The site on this target, a bacterial oxidoreductase of the short-chain dehydrogenase/reductase (SDR) family, posed a twofold chemical problem: an exposed strand edge needed backbone hydrogen-bond partners, and the largely nonpolar helix beside it needed covering. All structures and binding effects described here were computed, not measured, and may be mistaken.

Target sequence: MKKHGKGRIINITSIAAKNGGGVGSIAYAASKGGVSTLTKGLAKDLIEYNILVNAIAPGVISTPFHDKYSTLEQRAKMVEQIPMGREGTPEETVGSILFLASKHANYITGEIIEVNGGQLMS

Starting binder, a 63-residue miniprotein: MPMTKEETIAMLKEAIAELREESERMEREGDPGKEAVDEFIEMSVDVVDDVESGNLDLIIRLF

Co-folded model of the target and the binder:
């Protein structure tokens, strides 16, 4: 990253459907935990270079991969656990990316933003 | 695995296009939230401009 401007790293955890479980599954939790540890470590190491490091943990997102790896029945069960009652869109995760990349996030580093329609609140 | 700069810019621009469509709908409906969406659009355009110009090095890593 150049030192003339700002650097931003945004790590994105595996989506819930890709891990074969859900927001509550062991696979999803392991992915989120590993990315959280990496994100916090890089955030501390890279501050001196004006690089902020954050992450986004998407829940159930409607994607072509989601359609290929999940049955309609599996998707309906996942949606039942989402307070908003629907899958998110890829564009609905990008809003957090835009915010974290903006000057309005200049005091945020080492943070994980959960984007999951209320399915998991931590 | 990092996204390329081109992939990153395309993703951000697509999201901005959707926000502009939402702003137009809000205008037609008289939605009082339109001002906030327009401010978010302006912020988002600045992010893309900074990435394109090299003023912001943005790396998105997919796990």
């Amino acid at each position: 990253m150049k030192k003339h401007g700002k650097g931003r790293i945004i790590n994105i955890t595996s989506i819930a459907a890709k891990n074969g479980g859900g927001v509550g599954s062991i696979a999803y939790a392991a992915s989120k935990g590993g990315v959280s540890t990496l994100t916090k470590g890089l955030a501390k190491d890279l501050i001196e270079y004006n690089i902020l490091v954050n992450a986004i943990a998407p829940g159930v997102i409607s994607t072509p991969f989601h359609d290929k790896y999940s049955t309609l029945e599996q998707r309906a069960k996942m949606v039942e656990q989402i307070p908003m009652g629907r899958e998110g869109t890829p564009e609905e995760t990008v809003g957090s990316i835009l915010f974290l990349a903006s000057k309005h996030a200049n005091y945020i580093t080492g943070e994980i933003i959960e984007v999951n329609g209320g399915q998991l609140m931590s | 695995m990092p996204m390329t700069k081109e992939e990153t810019i395309a993703m951000l621009k697509e999201a901005i296009a959707e926000l502009r469509e939402e702003s137009e709908r809000m205008e037609r409906e008289g939605d009082p939230g339109k001002e906030a969406v327009d401010e978010f659009i302006e912020m988002s355009v600045d992010v893309v401009d900074d990435v394109e110009s090299g003023n912001l090095d943005l790396i998105i890593r997919l796990f």

Binder residues 56–62 formed a strand paired with the target's strand at Lys6–Ile12, while two binder helices lay against the target's helix around Val94 and Leu98. All mutations were in the binder, each step being made on the running best.

Step 1 assessed Glu14Ser + Glu18Asp + Leu58Ser, whose predicted binding was far weaker than that of the starting design. Both glutamates had sat near the target's Glu91, and Leu58 had packed against its Arg8, Ile10 and Ala101. The variant could not be placed reliably. Losing the leucine's nonpolar bulk was a plausible cause, although the mutations were not separated.

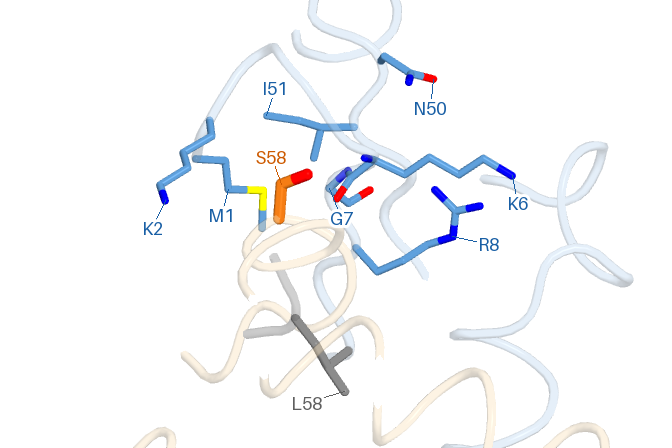
Leu58Ser, overlaid on the earlier pose near target Lys6, Gly7 and Arg8, with the old side chain gray, the new one orange and target residues blue. Each close-up shows one of several predicted models, with close polar atoms joined by dashes; the text follows the consensus of the predictions, so the two can differ.

In step 2, Phe63Arg weakened predicted binding. The terminal phenylalanine had rested against the target's Asn11, Ile12, Val35 and Leu38, with backbone hydrogen bonds to its Ile12 and Ser14. Arginine only grazed target Lys32, and binder Ile60 lost contact with target Ile97. A flexible, charged side chain apparently suited this mostly nonpolar patch poorly.

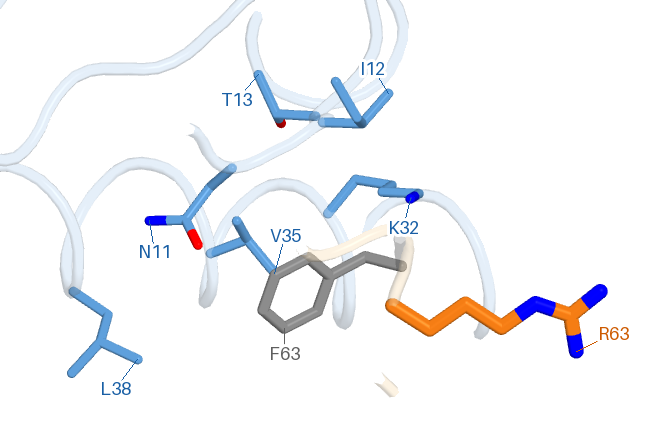
Phe63Arg with target Asn11, Ile12, Lys32, Val35 and Leu38.

Predicted affinity after Leu12Met, in step 3, was essentially unchanged. From the first helix, methionine met the target's Leu98 as leucine had, consistent with their similar size and hydrophobicity.

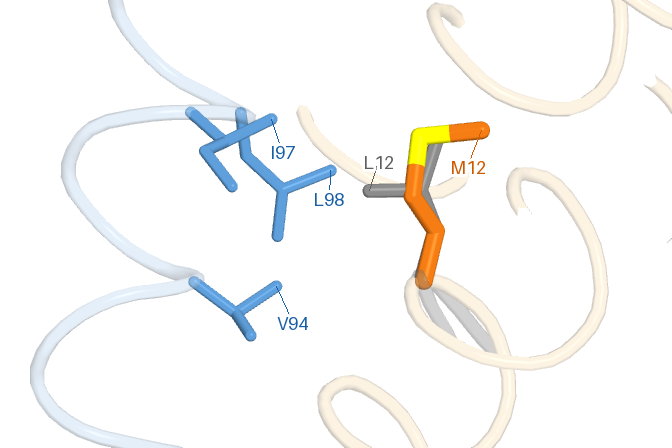
Leu12Met with target Val94, Ile97 and Leu98.

Step 4 examined Leu58Phe, and modelled binding was far weaker than that of the running best. Leucine's packing on target Arg8, Ile10 and Ala101 gave way to an uncertain binding arrangement. Since phenylalanine is also nonpolar, the space between the target's strand and helix probably demanded a particular size and shape.

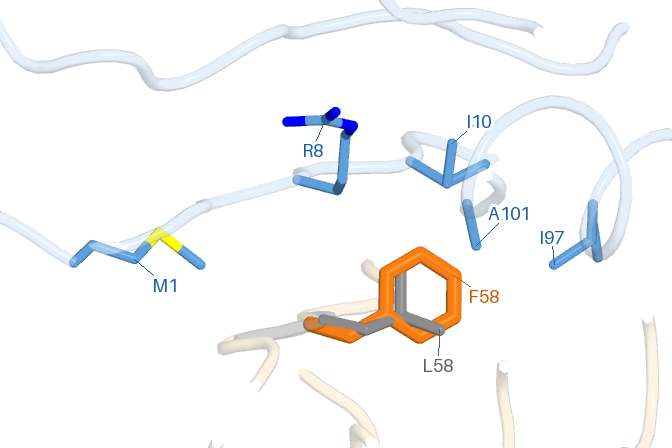
Leu58Phe with target Arg8, Ile10, Ile97 and Ala101.

Ile60Trp, in step 5, greatly weakened predicted binding. Isoleucine had reached from the binder's strand to target Ile12 and Ile97, whereas the variant yielded no dependable pose. The indole ring may have been too large to fit while the strands stayed paired.

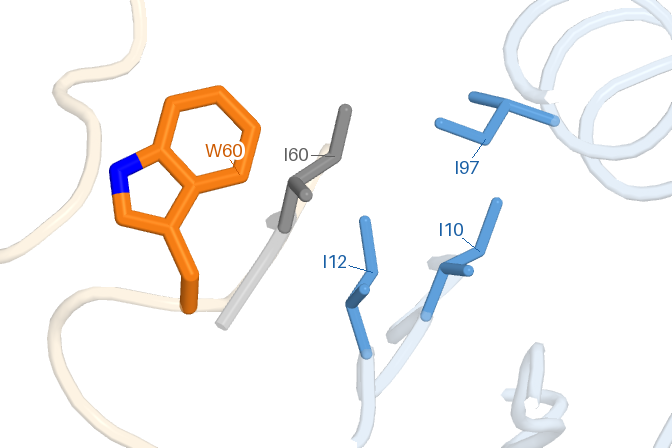
Ile60Trp, overlaid on the earlier pose, with target Ile10, Ile12 and Ile97.

Computed affinity after Ala15Leu, in step 6, was reduced. Alanine had touched only Val94 on the target's helix; leucine also reached its Glu91 and Leu98, and binder Glu14 no longer lay near that Glu91. These seemingly favorable changes did not explain the loss.

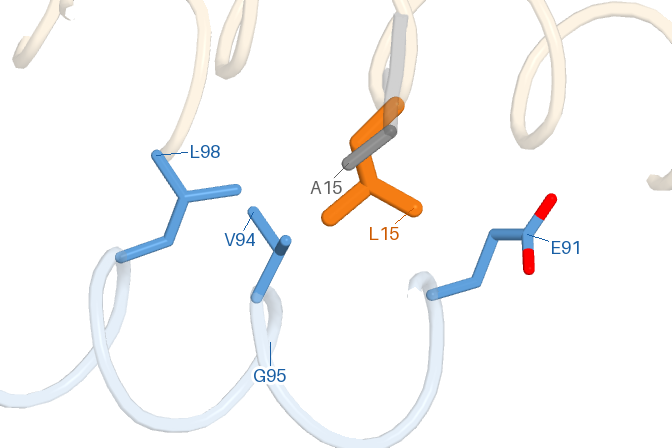
Ala15Leu with target Glu91, Val94, Gly95 and Leu98.

The step 7 variant, Glu42Ala, was predicted to bind on par with the running best. Neither side chain at this second-helix position made lasting contact with the target.

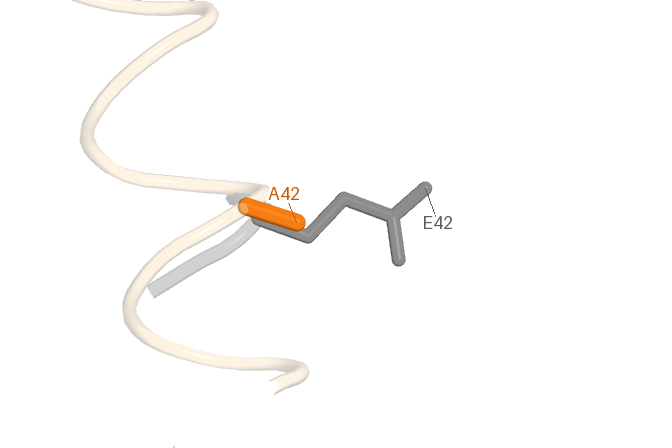
Glu42Ala, with no target residue near enough to be drawn.

In step 8, Leu12Phe strengthened predicted binding and became the running best. Where leucine had met only target Leu98, the ring spanned Val94, Ile97 and Leu98. Binder Met43 also gained target Phe99, while binder Ile60 lost target Ile97. The broad ring probably covered this nonpolar face more fully than leucine or methionine could.

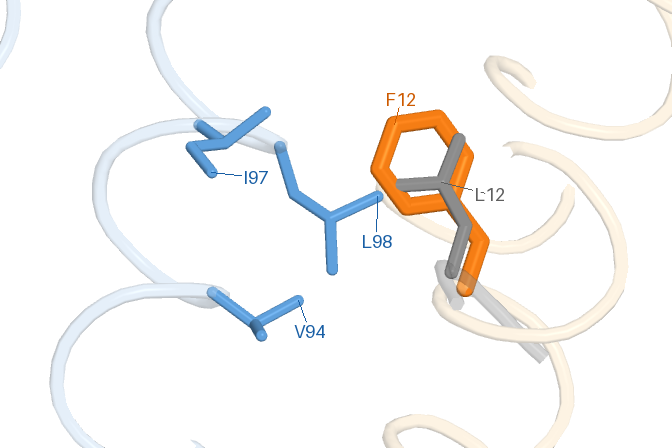
Leu12Phe with target Val94, Ile97 and Leu98.

Predicted affinity after Glu18Gly + Leu56Val + Phe63Arg, in step 9, was reduced. Glycine gave up contact with target Glu91, and valine only brushed target Lys6 and Arg8, where leucine had packed on Arg8 and Ala101. Arginine again forfeited the phenylalanine's packing and backbone bonds. Given step 2, it probably contributed to the loss.

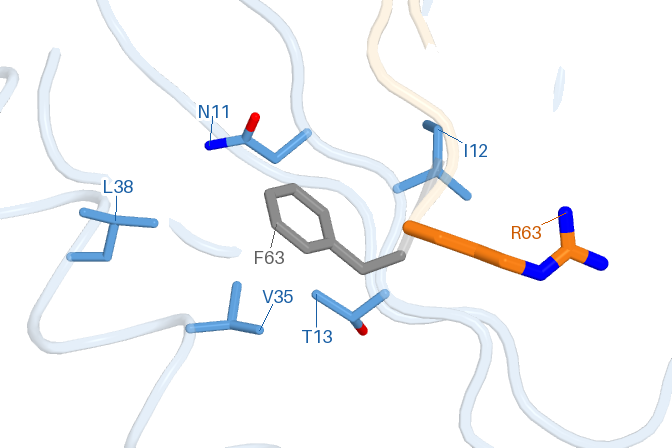
Phe63Arg with target Asn11, Ile12, Val35 and Leu38.

Step 10 assessed Asn55Glu, whose computed binding matched that of the running best, and it was not retained. The loop asparagine had grazed target Lys6; glutamate grazed Lys2, Gly5 and Lys6. Any attraction to these lysines was apparently too loose to matter.

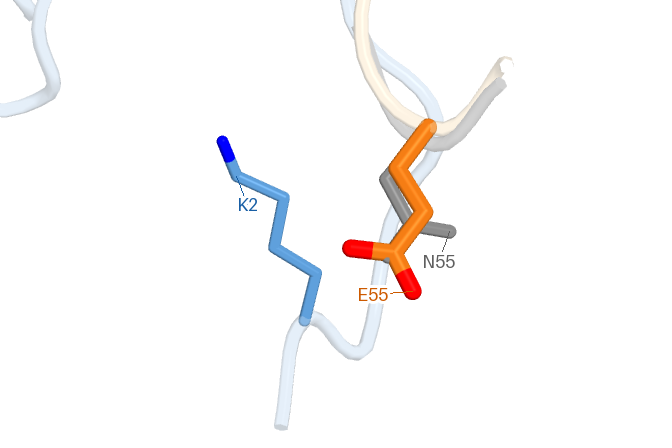
Asn55Glu with target Lys2.

Arg61Met, in step 11, strengthened modelled binding and was carried forward. This strand position kept its backbone hydrogen bonds to target Ile10 and Ile12, and methionine added packing against target Asn11. An uncharged side chain may have settled more readily against that strand.

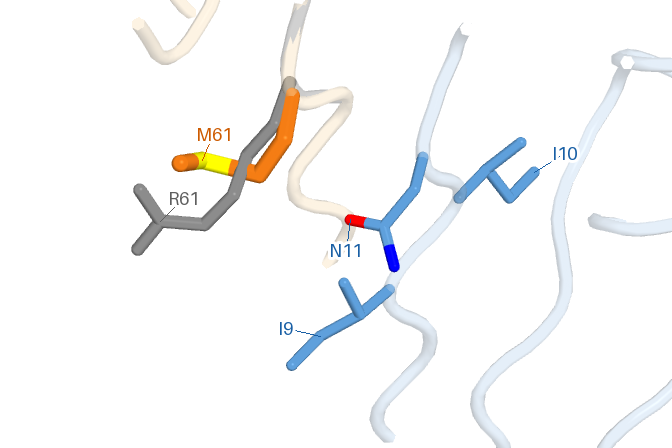
Arg61Met with target Ile9, Ile10 and Asn11.

Predicted affinity after Ser44Asn + Asp57Asn + Leu62Tyr, in step 12, was sharply reduced. Positions 44 and 62 still met target Leu98 and Ile12, respectively. Asn57 kept the strand pairing but lost aspartate's hydrogen bond and packing with target Met1. In the second helix, binder Phe40 lost target Gly95, and binder Met43 lost target Leu98 and Phe99. That helix may have been unseated, though no single mutation could be blamed.

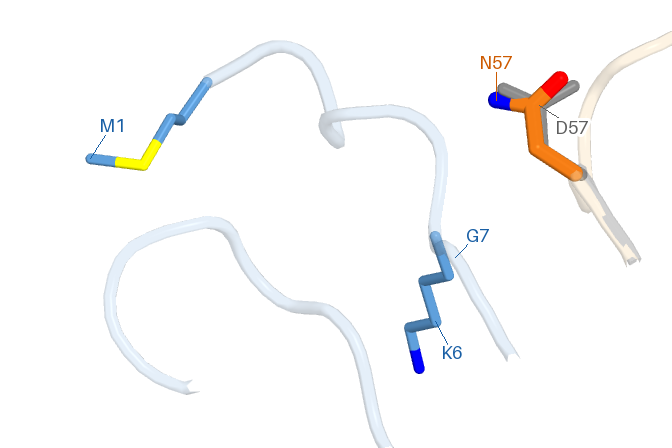
Asp57Asn with target Met1, Lys6 and Gly7.

The step 13 variant, Glu14His + Ile59Phe + Phe63Ser, was predicted to bind more weakly than the running best. Histidine removed a like charge near target Glu91 but scarcely touched it. Phe59 kept the backbone pairing without isoleucine's contact to target Met1, and binder Ile60 regained target Ile97. Ser63 hydrogen-bonded to target Lys32 but abandoned the nonpolar patch, a likely, though not isolated, cost.

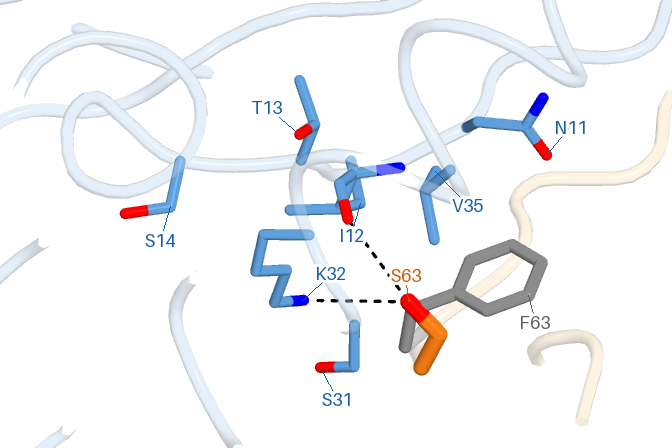
Phe63Ser with target Asn11, Ile12, Lys32 and Val35.

In step 14, Ala15Phe + Glu18Asn + Asn55Glu strengthened predicted binding, and all three entered the running best. Phe15 extended alanine's contact with target Val94 to Glu91, Gly95 and Leu98, perhaps because a flat ring can lie close over a glycine. Asn18 only brushed target Glu91 and removed a like charge beside it. Glu55 merely grazed target Lys6 and had been neutral alone. The gain therefore probably came from position 15, position 18 or both, although leucine at 15 had shown that added bulk did not suffice.

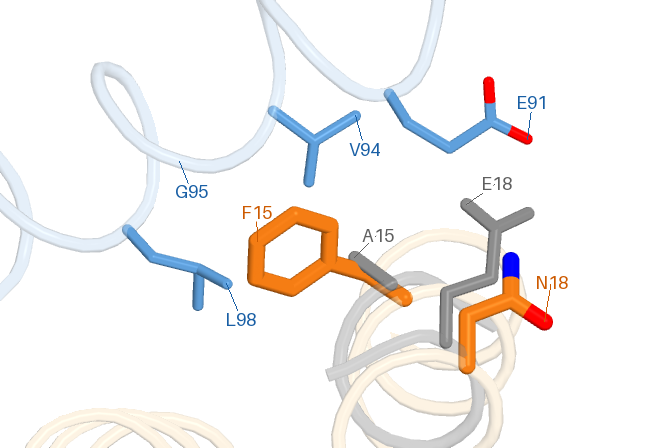
Ala15Phe + Glu18Asn with target Glu91, Val94, Gly95 and Leu98.

Computed affinity after Ile60Tyr + Leu62Tyr + Phe63Gln, in step 15, was greatly reduced. Tyr60 added target Ile10 to its contacts with Ile12 and Ile97, and binder Ile59 regained target Met1. However, Tyr62 loosened from target Ile12, and Gln63 kept only glancing contacts, without the phenylalanine's backbone bonds. Crowding at position 60 may have lifted the strand's end, compounding the loss of the terminal ring.

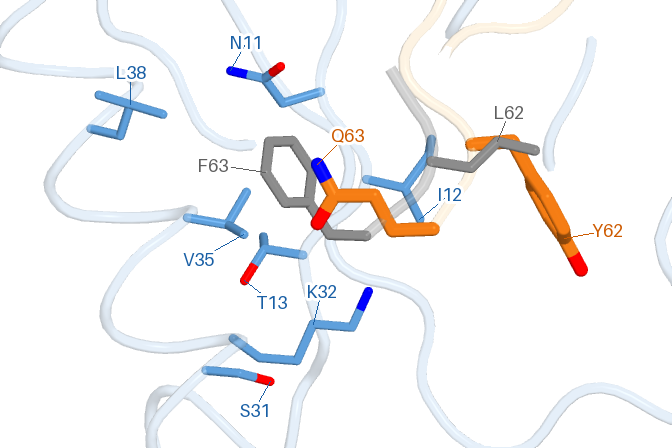
Leu62Tyr + Phe63Gln with target Asn11, Ile12, Val35 and Leu38.

Step 16 examined Asp57Ser, whose predicted binding was on par with that of the running best, and it was not adopted. By then aspartate contributed only backbone hydrogen bonds to target Lys6 and Arg8, which serine preserved.

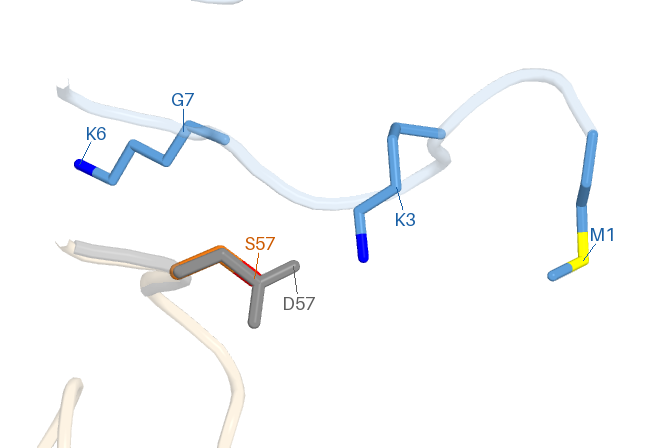
Asp57Ser with target Met1, Lys6 and Gly7.

The best design overall came from step 14 and carried Leu12Phe + Ala15Phe + Glu18Asn + Asn55Glu + Arg61Met. Its interface was modelled with confidence, and its predicted binding was far stronger than that of the starting design.

Final sequence: MPMTKEETIAMFKEFIANLREESERMEREGDPGKEAVDEFIEMSVDVVDDVESGELDLIIMLF

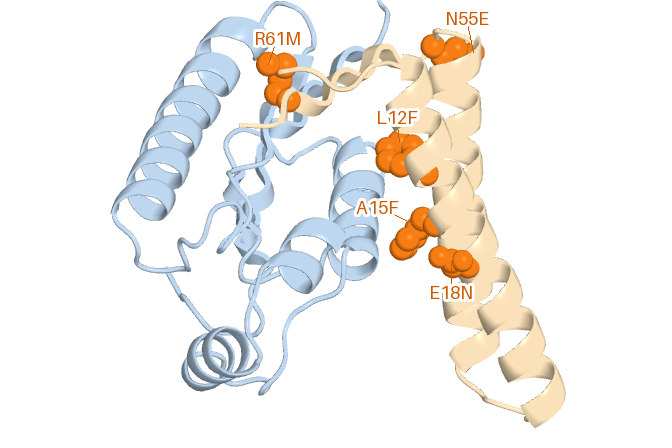
The final complex, with the target pale blue, the binder pale orange and side chains differing from the start as orange spheres.

The predictions favored a binder strand paired with the target's edge through the backbone of positions 57, 59 and 61, with methionine preferred to arginine at 61. They favored mid-sized aliphatic residues at binder positions 58 and 60, leucine at 62, and phenylalanine at 63 against target Val35 and Leu38. Over the target's Val94–Leu98 face, they favored binder Phe12 and, as a jointly tested pair, Phe15 with a neutral Asn18 near target Glu91. Binder Phe40, Met43, Ser44 and Val47 completed the cover, though their preferences were not isolated. Positions 42, 55 and 57 tolerated the single mutations tried. The predictions argued against large rings at 58 or 60, leucine at 15, and polar or charged residues at 63; both variants with tyrosine at 62 also fared poorly, though each carried other mutations.